# Substitutions in a nanobody designed against KhpA

The target is the bacterial RNA-binding protein KhpA.

Target sequence: MPMSQELLTYLTRALVAHPEDVVIQSEEEGDATVLKVQVNPQDLGRLIGRGGKTAKALRELVGKAAACHKEGKVQVLILE

Starting nanobody, numbered sequentially along the chain: QVQLVESGGGLVQPGGSLRLSCAASGFGKRGIILYDMGWFRQAPGQGLEAVAAIDGYDGDTYYADSVKGRFTISRDNSKNTLYLQMNSLRAEDTAVYYCAARSLLLLTYDNEFNYWGQGTLVTVSS

Backbone model:
């Protein structure tokens, strides 16, 4: 499992009320890896955060982890 | 497919008012509430200037200093429509106005607004 996916999994589970419902799957799309995140619907707001700030911070951390570990381009898709 | 279409531009005298609309389509089940949205403008020979923005989810608003007190950004989530009410218009407000959006669900590396309308021309002239 890539470091970016491990970090995303850890952080997502730490941010939500129902960590048992967190599913993260990777897919290759073009020149990027897309990490698809599914959470309990009641947790979507926690993951996004006020003004989207939590989601934006999560992207920055995961993207940096991918860069530091030479994993290529990574995008995060939160499934609603 | 995600699409933004502006309307409401035109010719208006100084001191006048206009209301711009931006119709959004293809924004998924929850609609525009899951997007940061904003208005940008470009006067002839100038770069793009951010005019006003509204954050996704909680809907906090932001304005350029040059338009504070005169312009109001708003949205109607049920109609997937973003608005810009422009009052007390001045000649320097003449520009092409663009509606733009970025997703809170698809988190790309560069954090740029990814979706843009075609623009609507506002001319403030005697």
């Amino acid at each position: 499992m890539p470091m970016s996916q491990e970090l995303l999994t850890y952080l997502t589970r730490a941010l939500v009320a129902h960590p048992e419902d967190v599913v993260i799957q990777s897919e290759e799309e073009g020149d990027a890896t897309v990490l698809k995140v599914q959470v309990n619907p009641q947790d979507l707001g926690r993951l996004i955060g006020r003004g989207g700030k939590t989601a934006k911070a999560l992207r920055e951390l995961v993207g940096k982890a991918a860069a530091c570990h030479k994993e290529g381009k990574v995008q995060v898709l939160i499934l609603e | 497919q995600v699409q933004l279409v502006e309307s409401g531009g035109g010719l208006v005298q100084p001191g006048g008012s206009l209301r711009l609309s931006c119709a959004a389509s293809g924004f998924g089940k929850r609609g525009i509430i899951l997007y940061d949205m904003g208005w940008f403008r470009q006067a002839p020979g100038q770069g793009l200037e951010a005019v006003a923005a509204i954050d996704g989810y909680d809907g906090d608003t932001y304005y350029a200093d040059s338009v504070k007190g005169r312009f109001t950004i708003s949205r109607d989530n049920s109609k997937n429509t973003l608005y810009l009410q422009m009052n007390s218009l001045r000649a320097e407000d003449t520009a092409v106005y663009y509606c733009a959006a970025r997703s809170l669900l698809l988190l790309t590396y560069d954090n740029e607004f990814n979706y843009w309308g075609q623009g609507t021309l506002v001319t403030v002239s005697s």

All structures and effects on binding described here are computational predictions, not measurements.

## L107->M and Y109->N

The predicted call for L107->M with Y109->N is reduced binding. In the starting design, which serves as the template, CDR3 residue L107 rests against target A55, R59 and V76 and forms a backbone hydrogen bond with V76. Binder Y109 only grazes target R59 and G63. The candidate cannot be placed reliably on the target, so its contacts offer no explanation.

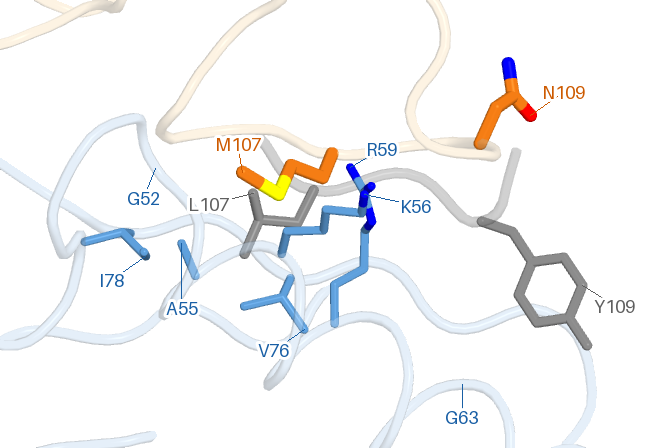
L107->M and Y109->N near target A55, R59, G63 and V76, with old side chains in gray, new ones in orange and target residues in blue. The close-ups each come from a single predicted structure, whose polar contacts are dashed; a bond that most other predictions lack is treated as absent in the text.

## R30->Y and T108->S

When introduced into the template, R30->Y and T108->S are predicted to impair binding severely. Binder R30, in CDR1, lightly contacts target L44 and E80, while T108, in CDR3, lies against target Q75. Serine lacks a methyl group that may support this packing, but the candidate's binding mode is uncertain and neither substitution can be singled out.

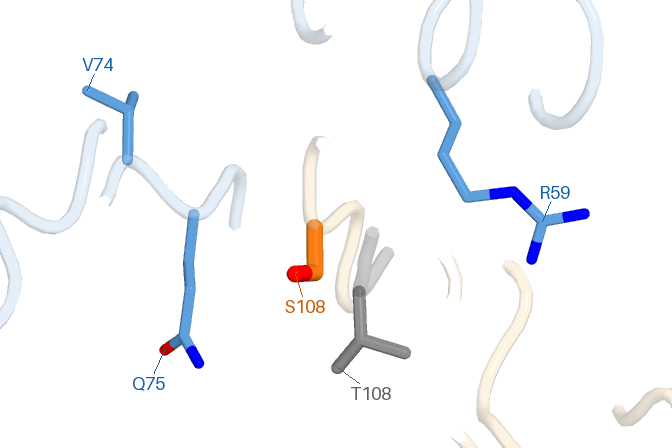
T108->S beside target R59, V74 and Q75.

## D58->E and L107->W

Compared with the template, the binder carrying D58->E and L107->W shows a large gain in predicted affinity. Tryptophan keeps leucine's contacts and also reaches target L58 and I78, plausibly covering more nonpolar surface between helix and strand.

In CDR2, D58 forms a salt bridge with target R50 and a hydrogen bond to the backbone of target G51. The longer E58 only brushes these residues, but neighbouring Y57 gains a backbone hydrogen bond with target G51. Either loop could account for the gain. This candidate becomes the template.

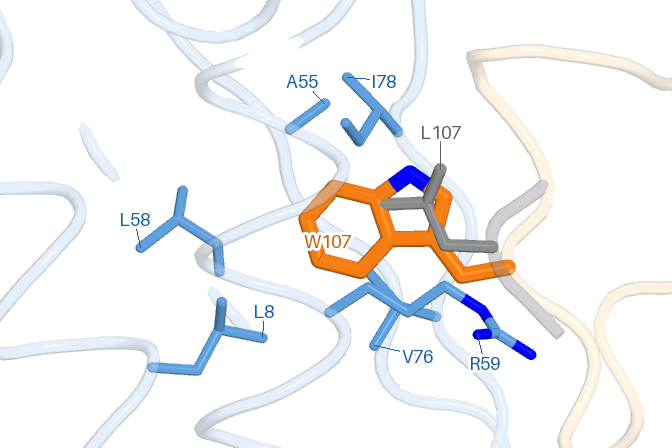
L107->W among target A55, L58, R59, V76 and I78.

## Y109->V and N111->D

With Y109->V and N111->D, both in CDR3, predicted binding deteriorates. Y109 leans on target K73 in the template, whereas the shorter valine only skims target V74. D111 keeps asparagine's contact with target R59 and adds a salt bridge to it. The new charge pair may be worth less than the lost aromatic packing. Neither substitution is kept.

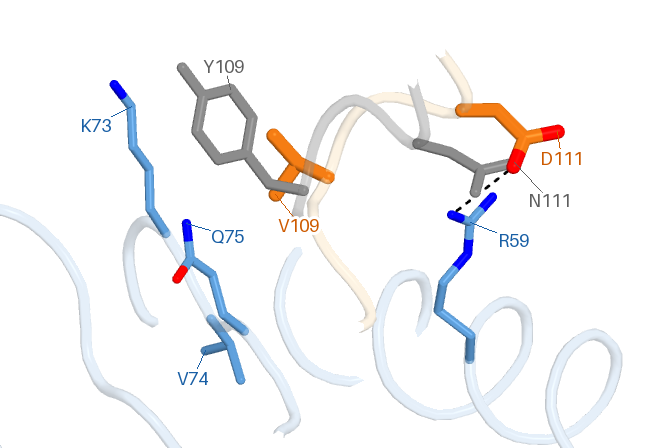
Y109->V and N111->D near target R59, K73, V74 and Q75.

## W107->L and Y109->F

The expected effect of W107->L with Y109->F on affinity is strongly beneficial. The restored leucine gives up target L58 and I78, keeps A55, R59 and V76, and adds K56. F109, lacking tyrosine's hydroxyl, lies against target Q75 as well as K73.

Elsewhere, binder T108 gains contact with target Q75, binder G56 forms a backbone hydrogen bond with target G51, and binder D60 forms a salt bridge with target R50. Binder N111 loses its packing against target R59. The pattern suggests that both CDR2 and CDR3 settle more favorably. This candidate, which retains E58, becomes the template.

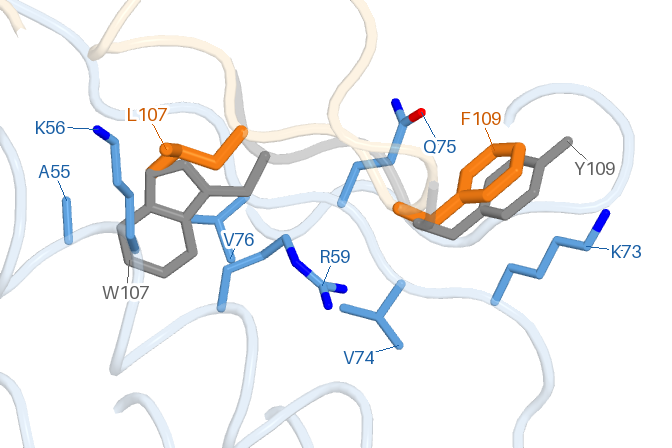
W107->L and Y109->F with target A55, K56, R59, K73, Q75 and V76.

## D55->H and D60->Q

For D55->H with D60->Q, the prediction is sharply reduced binding. These CDR2 aspartates face a basic patch: D55 forms a salt bridge with target K56 and touches G51, while D60 pairs with target R50 and K53. Removing both negative charges probably spoils this match, although no dependable model of the complex emerges. The template stays.

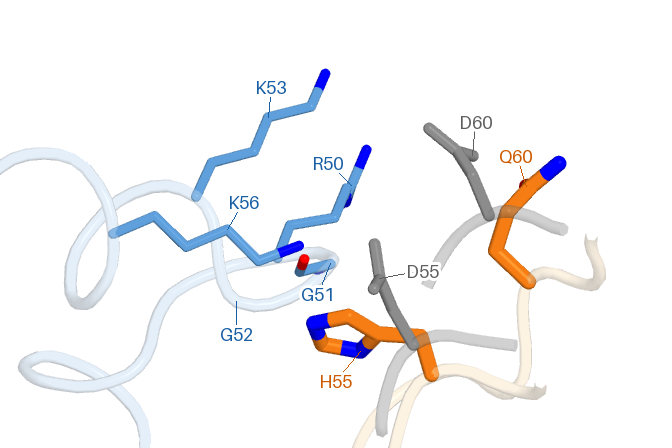
D55->H and D60->Q facing target R50, G51, K53 and K56.

## L105->H and F109->Y

Introducing L105->H and F109->Y greatly impairs modelled binding. L105, in CDR3, sits against target I48, I78 and E80 and pairs its backbone with I78. The more polar histidine adds a hydrogen bond to the I78 backbone but loses I48. Binder Y109 only grazes target R59 and Q75, in place of phenylalanine's packing, and the salt bridge from binder D60 to target R50 disappears. The added hydrogen bond apparently cannot offset these losses, and the candidate is dropped.

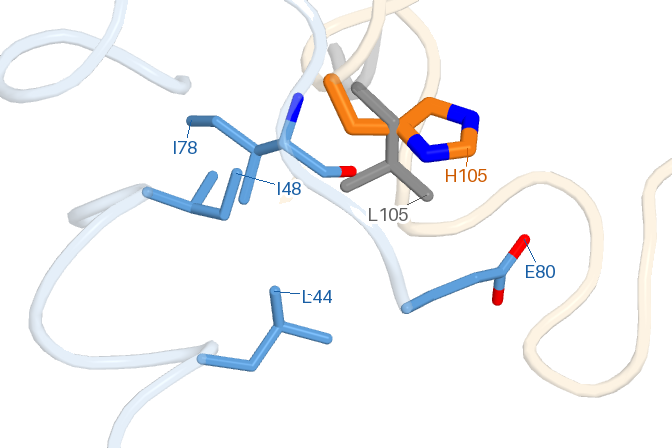
L105->H near target L44, I48, I78 and E80.

## D55->N and L105->Y

Relative to the template, the candidate with D55->N and L105->Y shows a large loss of predicted affinity. Asparagine preserves aspartate's shape without the charge that pairs with target K56, and tyrosine may be too bulky beside target I48 and I78. Both explanations are tentative because the candidate has no well-defined position on the target. The template is unchanged.

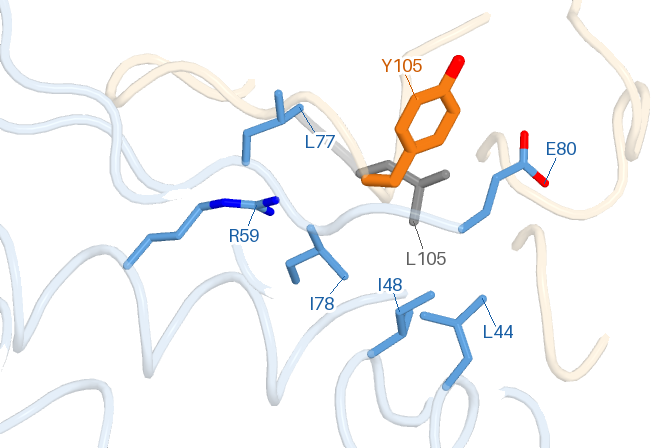
L105->Y with target L44, I48, I78 and E80.

## L104->V and L107->G

Under L104->V and L107->G, computed binding deteriorates markedly. Binder L104 nestles against target I48 and G52, whereas valine makes only glancing contacts. G107 has no side chain to cover target A55, K56, R59 and V76, and the backbone hydrogen bond to V76 is also lost. Trimming both leucines probably hollows out the nonpolar centre of the interface, and the template keeps them.

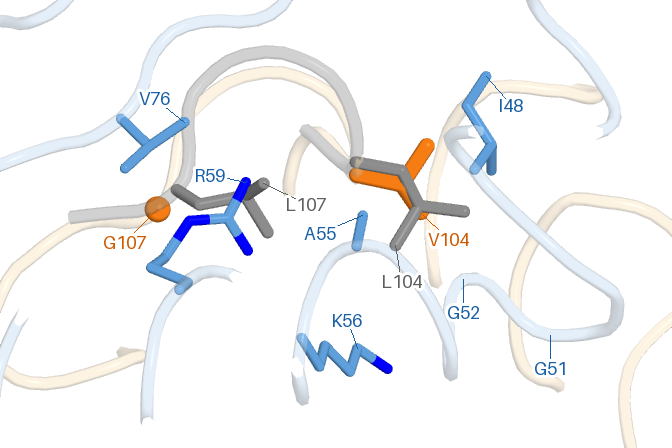
L104->V and L107->G near target I48, G52, A55, R59 and V76.

## L107->E and F109->Q

The predicted effect of L107->E with F109->Q on affinity is strongly detrimental. E107 keeps only the contact with target R59, forming no salt bridge despite the opposite charges, and Q109 finds no stable partner. Binder R30 picks up target P41, L44 and E80, but binder D55 loses its salt bridge to target K56. This part of CDR3 seems to need nonpolar side chains even near basic residues. Neither change is carried forward.

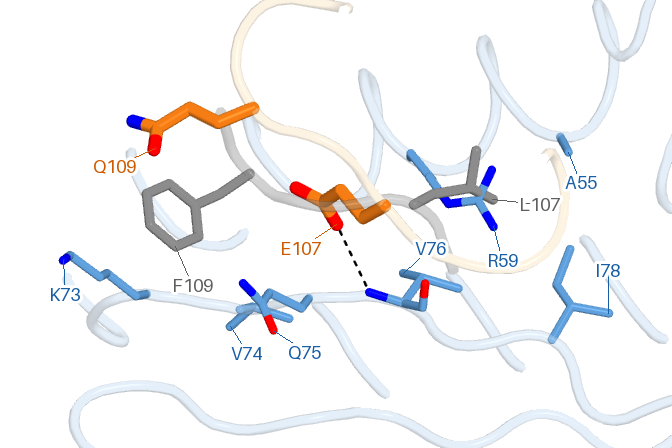
L107->E and F109->Q beside target A55, R59, K73, Q75 and V76.

## D36->N and L105->I

The computational call on D36->N with L105->I is much weaker binding. In CDR1, N36 trades aspartate's salt bridge with target K56 for a hydrogen bond to the target G51 backbone. I105 retains target I48 and I78 but loses E80. Binder D55 also loses its bridge to target K56, and binder Y57 its backbone bond to target G51. Leaving that lysine without its acidic partners is a plausible cause. The template stands.

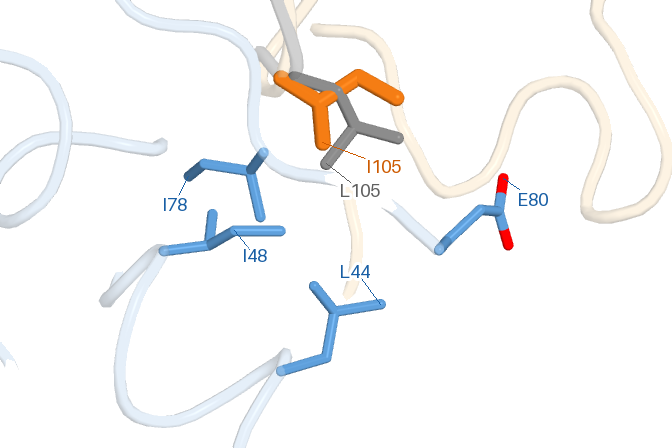
L105->I near target L44, I48, I78 and E80.

## G56->S and L105->D

Placed in the template, G56->S and L105->D are expected to impair binding heavily. Binder G56 bonds to target G51 through its backbone, a close approach that a side chain might hinder. Aspartate at binder position 105 would bring negative charge near the target's nonpolar I48 and I78 and acidic E80. The modelled arrangement is too uncertain to confirm either idea, and the candidate is set aside.

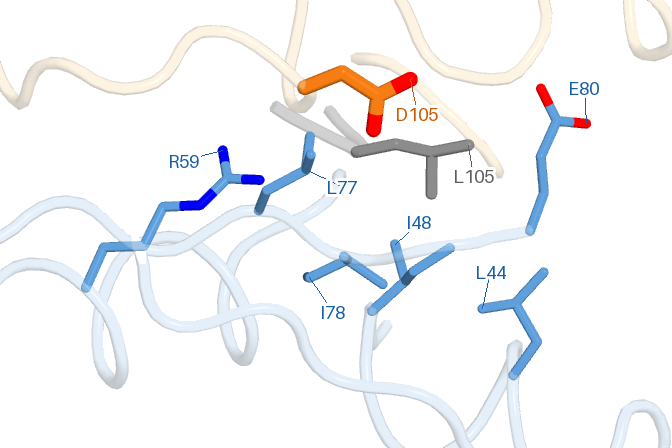
L105->D with target L44, I48, I78 and E80.

## E58->Y and L105->W

Against the template, the binder bearing E58->Y and L105->W shows a steep loss of computed affinity. Binder E58 makes a backbone hydrogen bond with target R50, and its charge may suit that basic region. Tryptophan may overfill the space leucine occupies beside target I48 and I78. Without a trustworthy placement, the new contacts are unknown. Neither substitution is adopted.

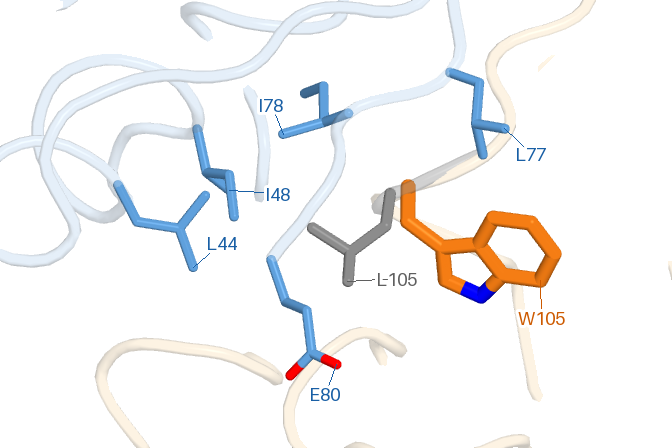
L105->W beside target L44, I48, L77, I78 and E80.

## L105->I and F109->T

The takeaway for L105->I with F109->T is that predicted binding declines. I105 keeps its packing and backbone bond with target I78 but loses I48 and E80. T109 holds target K73 but not Q75. Both new side chains branch next to the backbone and appear to reach less of the surface. The template is retained.

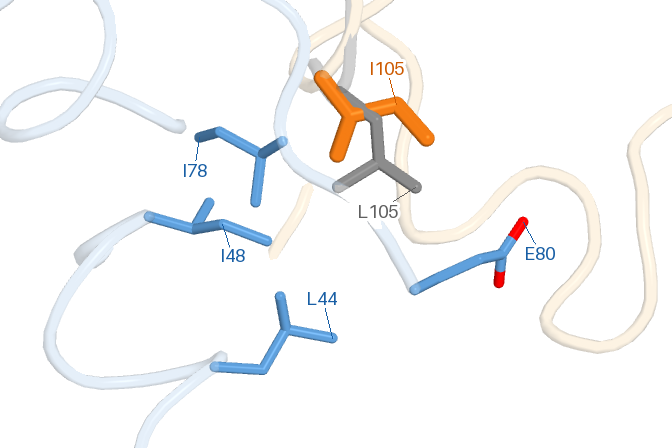
L105->I alongside target L44, I48, I78 and E80.

## D60->L and L105->H

The modelled effect of D60->L with L105->H on affinity is highly detrimental. Leucine cannot replace the salt bridges from binder D60 to target R50 and K53, and histidine offers a polar ring to target I48 and I78. Both may contribute, though the candidate's orientation on the target is unresolved. It does not replace the template.

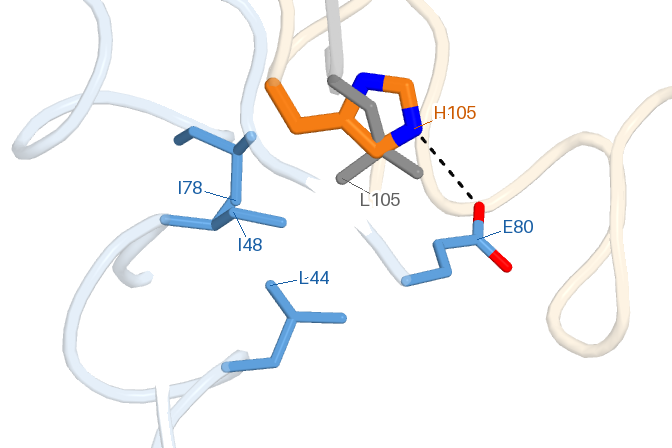
L105->H beside target L44, I48, I78 and E80.

## L106->I and T108->L

The prediction for L106->I with T108->L is greatly reduced binding. Binder position 106 still touches target L77, and position 108 still touches target Q75 while adding a backbone hydrogen bond to target R59. Binder L107 loses target K56, and binder R30 gains target L44. These modest shifts do not explain so large a drop. Neither substitution is kept.

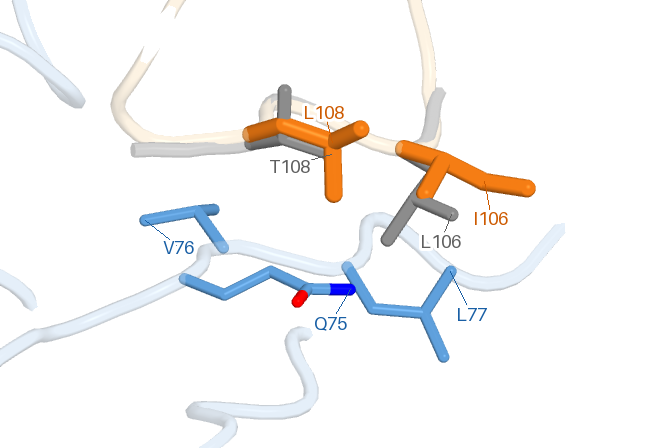
L106->I and T108->L along target Q75, V76 and L77.

## The resulting design

The best design is the template produced by W107->L and Y109->F. It differs from the start only by D58->E and Y109->F, and its predicted binding is far better, with a confidently modelled interface. Neither substitution is tested alone, so the gain belongs to the pair.

Final sequence: QVQLVESGGGLVQPGGSLRLSCAASGFGKRGIILYDMGWFRQAPGQGLEAVAAIDGYEGDTYYADSVKGRFTISRDNSKNTLYLQMNSLRAEDTAVYYCAARSLLLLTFDNEFNYWGQGTLVTVSS

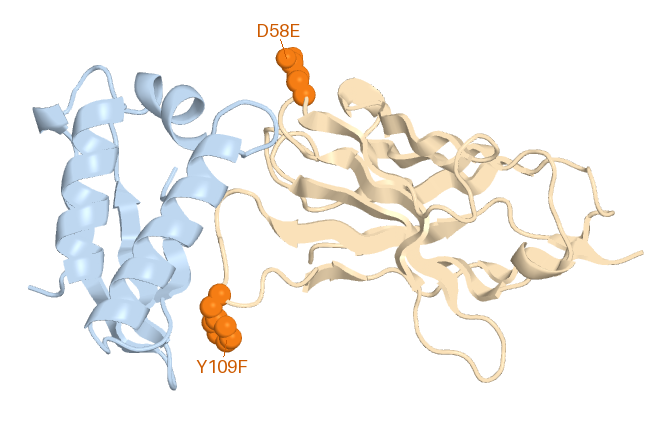
The whole final complex, with the target in pale blue, the binder in pale orange and the changed side chains, E58 and F109, as orange spheres.

## What KhpA wants from a binder

The predictions favor a largely nonpolar CDR3 running along the target strand from V74 to I78, held by backbone hydrogen bonds from binder L105 to target I78 and from binder L107 to target V76. Leucine is favored at binder positions 104 to 107, followed by threonine at 108 against target Q75 and phenylalanine at 109 against target K73 and Q75. Position 107 also accommodates tryptophan. Every candidate that replaces L105 fares worse, although each carries a second substitution.

The predictions also favor acidic side chains facing the target's basic patch: binder D36 and D55 for target K56, and binder D60 for target R50 and K53. Nearby, binder G56, Y57 and E58 engage the target loop at R50 and G51 through backbone hydrogen bonds, while the tyrosine also covers target G45, I48 and G49.

The changes to avoid, as far as paired substitutions can show, are neutralizing those aspartates, shortening the central leucines, and placing polar, aromatic or beta-branched residues at binder position 105. A new hydrogen bond or salt bridge is not predicted to be enough when existing packing is lost along with it.